Scientist: The target is a COG4315 family predicted lipoprotein from Cytophagales, possibly a single domain of it: MGKTLYGFKNDKFNKNNYTNQNAAHDAVWPIYETDQIVVPSTLDKNNFGSITLFGKKQLTYKGWPLYYFDQDGNTRGANKGISFPRAGVWPVVNKDIAAAPQ

The starting nanobody, numbered sequentially along its chain, is: QVQLQESGGGLVQAGGSLRLSCAASGRTSSINAMGWFRQAPGKEREFVAAIMFVLGSTKYVDSVKGRFTISRDNSKNTVYLEMNSLKPEDTAVYYCGAARNFYIGRVTVEDFDYWGQGTQVTVSS

Structure prediction before any mutation:
Amino acid sequence: MGKTLYGFKNDKFNKNNYTNQNAAHDAVWPIYETDQIVVPSTLDKNNFGSITLFGKKQLTYKGWPLYYFDQDGNTRGANKGISFPRAGVWPVVNKDIAAAPQ
Amino acid sequence: QVQLQESGGGLVQAGGSLRLSCAASGRTSSINAMGWFRQAPGKEREFVAAIMFVLGSTKYVDSVKGRFTISRDNSKNTVYLEMNSLKPEDTAVYYCGAARNFYIGRVTVEDFDYWGQGTQVTVSS
């Protein structure tokens, strides 16, 4: 399993500033829920966290709330979100990403 | 919203063991981690141990590593602290805490939203 995980540029440490409970809006960048079967094996397990958001639980990495990009689908290695809506808004989360800002 | 009830504290001789329990009730579905902190007279509340519900990852303060074990009952909203090889320096009120938002890499008092009333642990020399 190799779905790309993203952070949101405007998020803060353990704070999701994207998800707003509008179904169409939230479906573009779904949260990585902690009840999902697969734990990201490419990330350092000592840097995980979890936050509660509208009754759901979202995994974080170095304080970044984690998301998928809907248009990547289930395709391994897809990273279409790096340029949507423009580069830098939704960076890919990798093992060595800098911690989310406070 | 969330109530935490500690039990298992008491008086024990140095070298002895105790098991603390913390049962969570109320709106517990929002909780991502639980942990133990302790406060000795005249000191600040210090972190002891925590368990993150996702992954089951644990963290300990160095002074209790190898002596204390935190665990969670998967079928209950209950965490335990098994305390072995107790020392007089472990004497404190032990507080159970629960966190809505948690990061295993750095655990502080400010990360915890709910607290129990505390249970006294006294280790005599």

Colleague: All structures and binding outcomes here are computational predictions, not measurements.

Scientist: In the binder's CDR3, N101 packs against target I51 and hydrogen-bonds to the backbone of target T52. What does N101D do?

Colleague: It scores far below the starting design, which remains the running best. No reliable pose emerges. Aspartate lacks the amide's hydrogen-bond donor and puts a charge beside hydrophobic I51, and either could be costly.

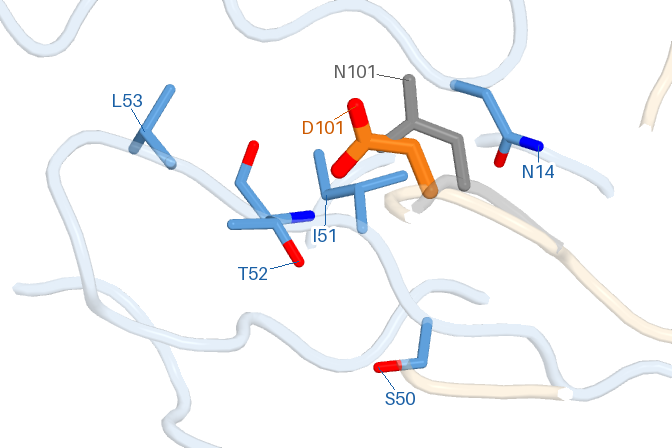
N101D laid onto the earlier pose near target S50, I51 and T52, with the old side chain gray, the new one orange and target residues blue. Dashes in these pictures mark polar contacts in a single prediction; the description keeps to bonds found in a majority of the models.

Scientist: What about S30L in CDR1 with V54A in CDR2? S30's backbone bonds to target T52, and V54 rests on target T34.

Colleague: Predicted binding is stronger, making this the running best. Both contacts persist. Binder L55 gains packing on target L59, binder I104 on target F48, and binder F102's backbone bonds to target N14. The loops may settle more closely, though neither mutation can be credited alone.

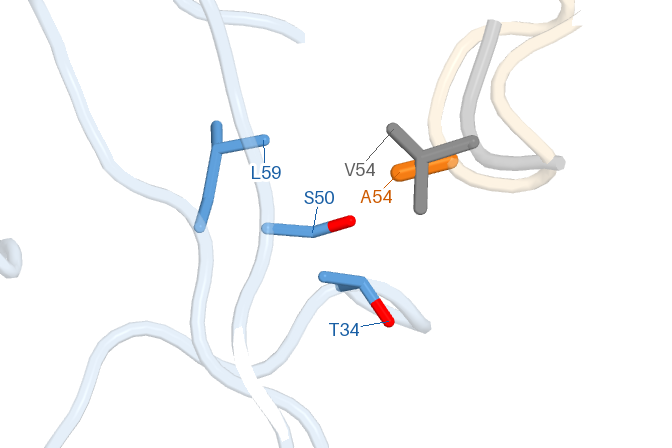
V54A with target T34, S50 and L59.

Scientist: That CDR3 residue, F102, also pairs backbone to backbone with target S50. How does F102L fare?

Colleague: It scores far below the running best, with no dependable pose. Leucine could make the same backbone bonds, so the contacts don't explain this. Perhaps the ring supports the loop's shape.

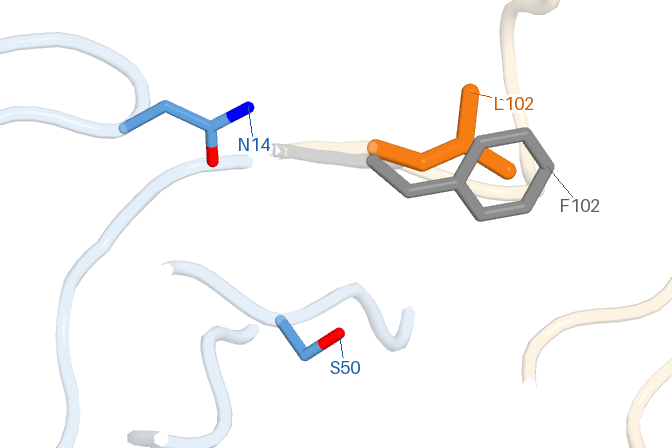
F102L with target N14 and S50.

Scientist: And N101T, at the asparagine touching target I51 and T52?

Colleague: Predicted binding is much weaker. Threonine still packs on I51, but the T52 bond disappears, as does binder F102's bond to target N14. Taken with aspartate, this suggests the site needs the amide's particular reach and hydrogen bonding.

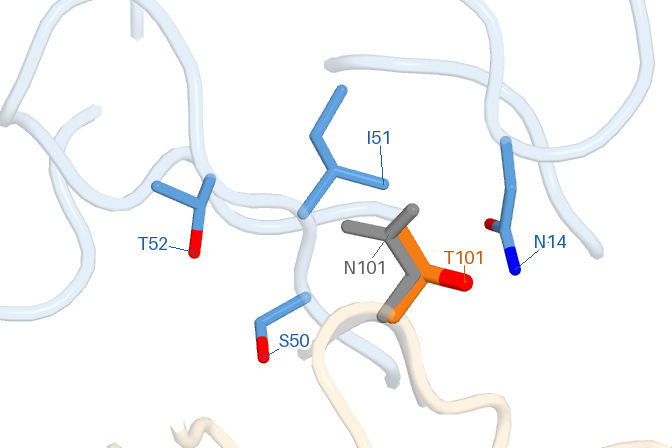
N101T with target N14, S50, I51 and T52.

Scientist: D111, further along CDR3, has no steady contact with the target. What happens with D111S?

Colleague: This candidate scores above the running best and replaces it. Serine makes no steady contact either, and binder Y103 stops packing on target K62. The contacts leave the gain unexplained; removing a charge might affect the loop indirectly.

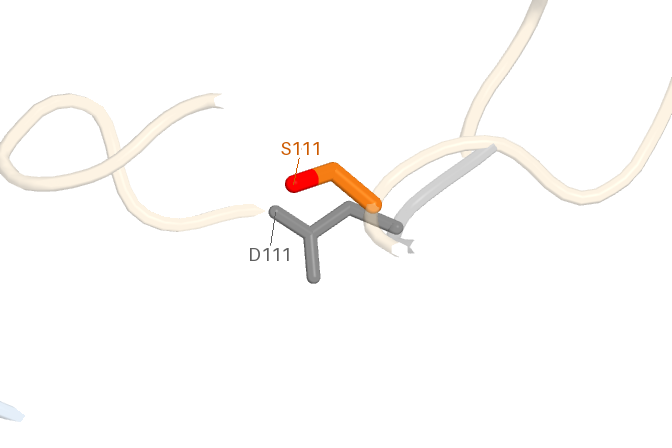
D111S, with no target residue close enough to draw.

Scientist: What does F102G do to the position whose backbone bonds to target N14 and S50?

Colleague: The candidate scores far lower. The S50 pairing survives, but the N14 bond goes, along with binder L30's bond to target T52 and binder M52's packing on target F48 and G49. New contacts, including binder N32 bonding to target K57, don't compensate. Again, the ring may be organizing the loop.

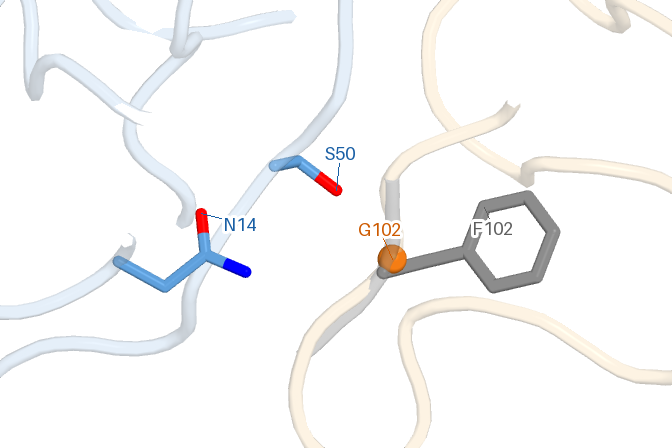
F102G with target N14 and S50.

Scientist: Take S29W with A54P. Binder S29 only grazes target T52 and K57, while A54 sits against target T34.

Colleague: Predicted binding is weaker than for the running best. Tryptophan still hardly reaches the target. Proline packs on T34 and target S50, but binder L30 loses its T52 bond. Either the added bulk or the stiffer backbone could be shifting the loops.

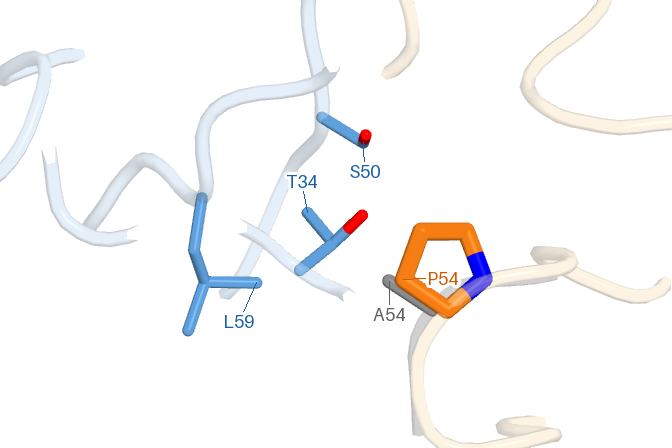
A54P with target T34, S50 and L59.

Scientist: Suppose N101T and F102T come together, where the old residues contact target I51 and T52, and N14 and S50, respectively.

Colleague: The pair scores far below the running best and has no trustworthy pose. N101T is already damaging alone, so this says little about threonine at 102.

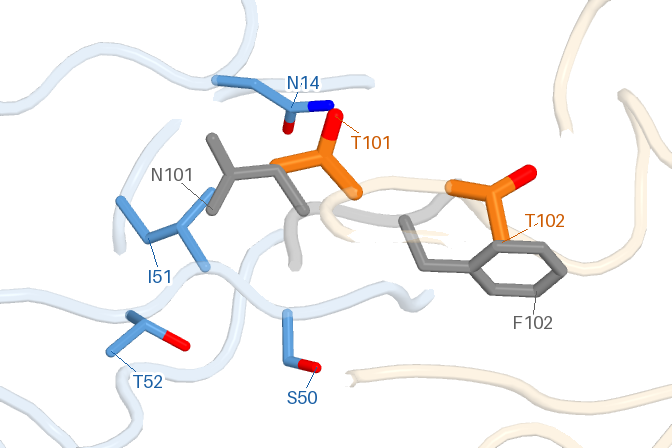
N101T and F102T with target N14, S50, I51 and T52.

Scientist: How about F102L with G105V? F102 has its backbone bonds to target N14 and S50, and G105 in CDR3 just brushes target N46 and F48.

Colleague: Much weaker binding is predicted, and the placement is uncertain. F102L alone does the same, so valine's effect is hidden.

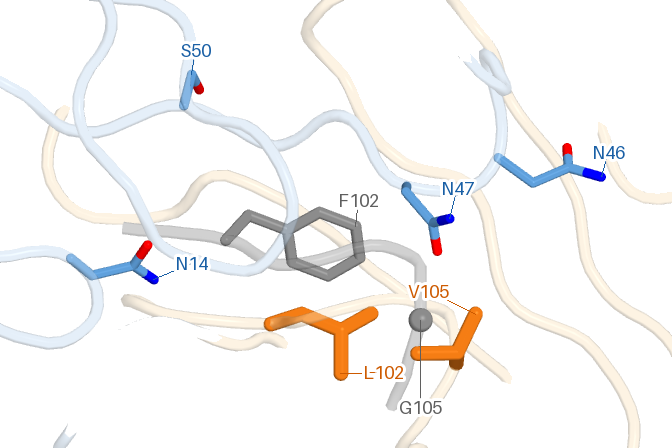
F102L and G105V with target N14, N46, N47 and S50.

Scientist: And I31W with F102H? In CDR1, I31's backbone bonds to target K57, while F102's bonds to target N14 and S50.

Colleague: This scores far lower too, without a credible pose. Histidine's smaller, polar ring may be a poor substitute for phenylalanine, but the bulky tryptophan could also be responsible.

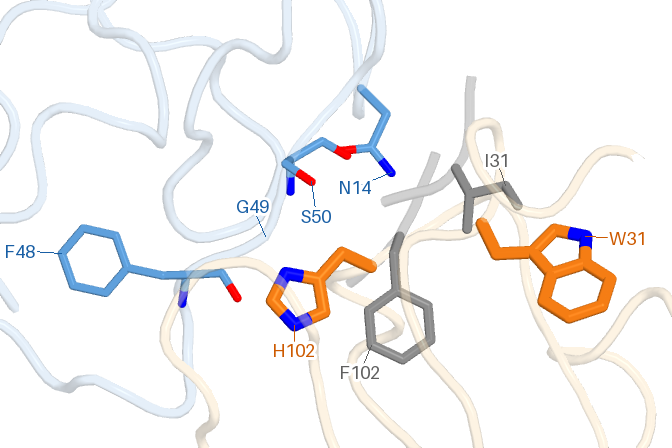
F102H and I31W with target N14, F48, G49 and S50.

Scientist: What of L30S with M52V? L30's backbone bonds to target T52, and the binder's M52, in CDR2, lies against target F48 and G49.

Colleague: Predicted binding is far weaker, and no pose is convincing. The starting design docks with serine at 30, so suspicion falls on valine, perhaps too short to reach F48 and G49. Its effect isn't isolated, though.

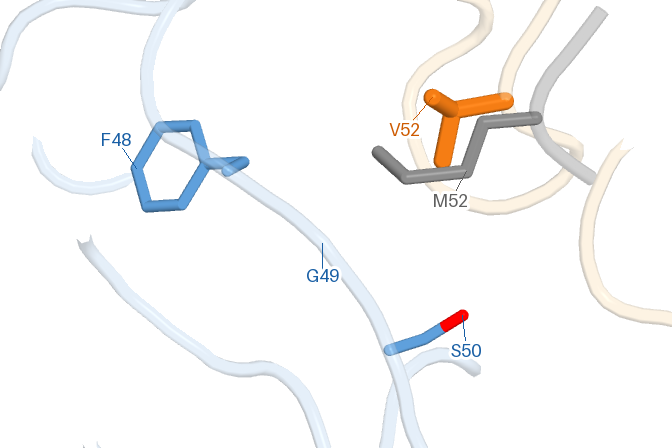
M52V with target F48, G49 and S50.

Scientist: I104 in CDR3 packs on target N46 and F48 and pairs with F48's backbone. What does I104M change?

Colleague: It scores about level with the running best, which keeps isoleucine. Methionine retains the backbone pairing and N46 contact but loses the F48 packing, while binder G105 gains a backbone bond with N46. The pairing may matter more than the exact hydrophobic side chain.

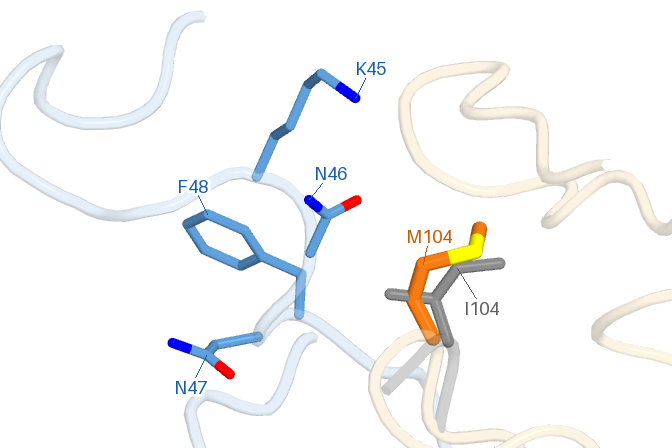
I104M with target K45, N46, N47 and F48.

Scientist: Consider R100L with Y103N, both in CDR3. R100 skims target S50, I51 and T52; Y103 packs on target F13 and N47 and hydrogen-bonds to N47.

Colleague: Together they score far below the running best. Leucine stays at the margin. Asparagine keeps F13 but loses both N47 contacts, and binder R106 now touches F13. Tyrosine's length probably lets it span the two target loops, though R100L may share the blame.

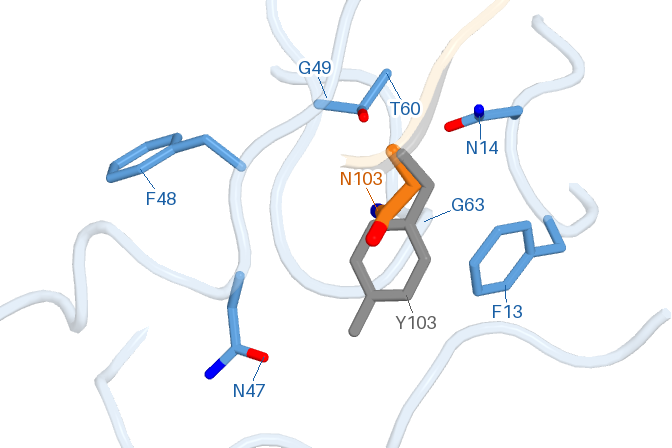
Y103N with target F13, N14, N47 and F48.

Scientist: What if A54, resting on target T34, is changed alone, as A54H?

Colleague: Predicted binding is much weaker. Histidine bonds to the backbones of target T34 and Q36 and packs on T34 and D35, and CDR3 gains contacts too. Yet binder L30 loses its bond to target T52, as in the proline candidate. A larger residue here may nudge CDR1 out of position, so extra contacts need not mean a better fit.

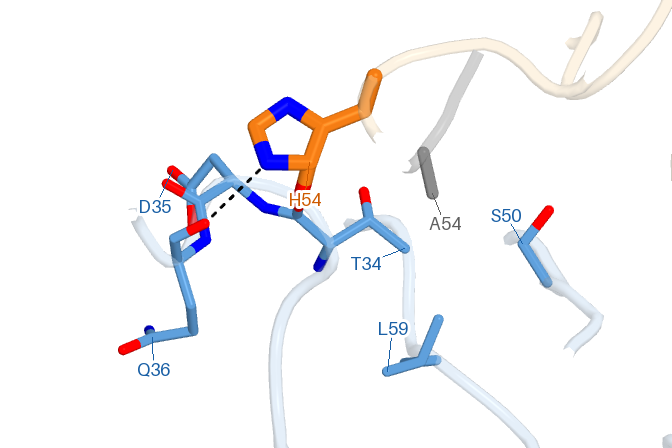
A54H with target T34, D35 and Q36.

Scientist: How do M52F and R100M fare together? Binder M52 covers target F48 and G49, and R100 lightly touches target S50 through T52.

Colleague: They score below the running best. Phenylalanine extends the packing to target S50 and L59, M100's backbone bonds to T52, and binder L30 packs on T52. These gains don't explain the drop. The rigid ring may fit less well than methionine, or losing arginine may matter.

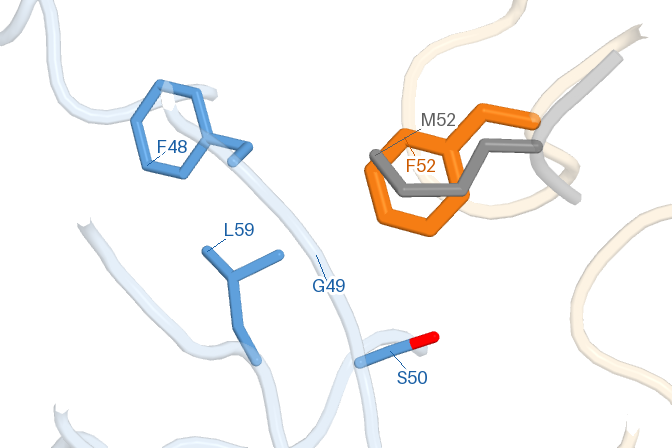
M52F with target F48, G49, S50 and L59.

Scientist: What about I31M with S57L? I31's backbone bonds to target K57, and the binder's S57, in CDR2, scarcely meets target K45.

Colleague: Predicted binding is stronger, and this becomes the running best. M31 keeps the backbone bond, while L57 packs on target K45 and F48. Binder L30 adds packing on target T52, and binder Y103 on F48. Leucine plausibly suits the aromatic ring and lysine's hydrocarbon stem, although I31M may contribute.

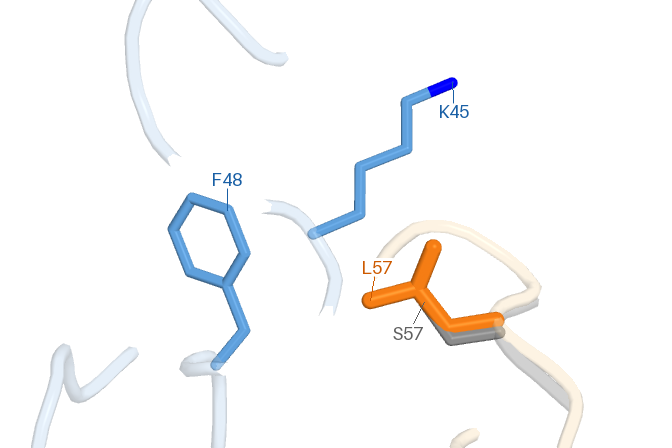
S57L with target K45 and F48.

Scientist: Which design is best overall?

Colleague: That candidate, carrying S30L, I31M, V54A, S57L and D111S. It scores far above the start and has a confidently modelled interface: QVQLQESGGGLVQAGGSLRLSCAASGRTSLMNAMGWFRQAPGKEREFVAAIMFALGLTKYVDSVKGRFTISRDNSKNTVYLEMNSLKPEDTAVYYCGAARNFYIGRVTVESFDYWGQGTQVTVSS

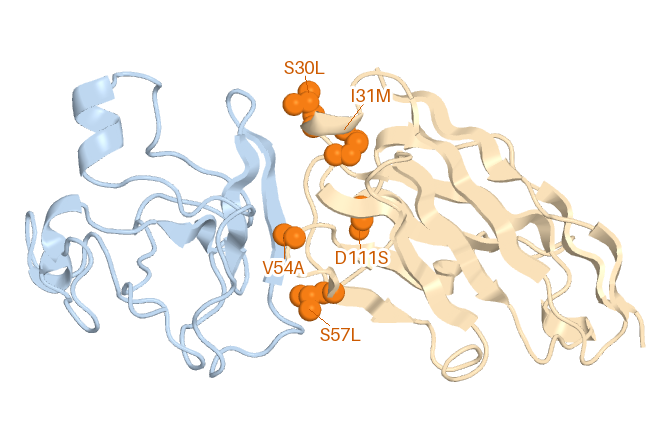
The final complex, with the target pale blue, the binder pale orange and side chains that differ from the start as orange spheres.

Scientist: So what does this target want from a binder?

Colleague: The predictions favor a CDR3 lying along the target strand from F48 to T52, with binder positions 102 and 104 pairing to its backbone. They favor asparagine at 101 for its bond to T52, phenylalanine at 102 even though its contacts are through the backbone, and probably tyrosine at 103 to span target F13 and N47. Position 104 accepts isoleucine or methionine.

Around target F48, they favor hydrophobic cover from binder M52, L55 and L57, with a small residue at 54 facing target T34. In the best model, CDR1 holds target T52 and K57 through backbone bonds from positions 29 to 31, and binder N32 bonds to target S50 and T52. Away from the interface, serine is preferred to aspartate at 111.

The predictions argue against replacing binder N101 or F102, putting a bulky residue at 54, or adding contacts at the expense of CDR1's bond to target T52.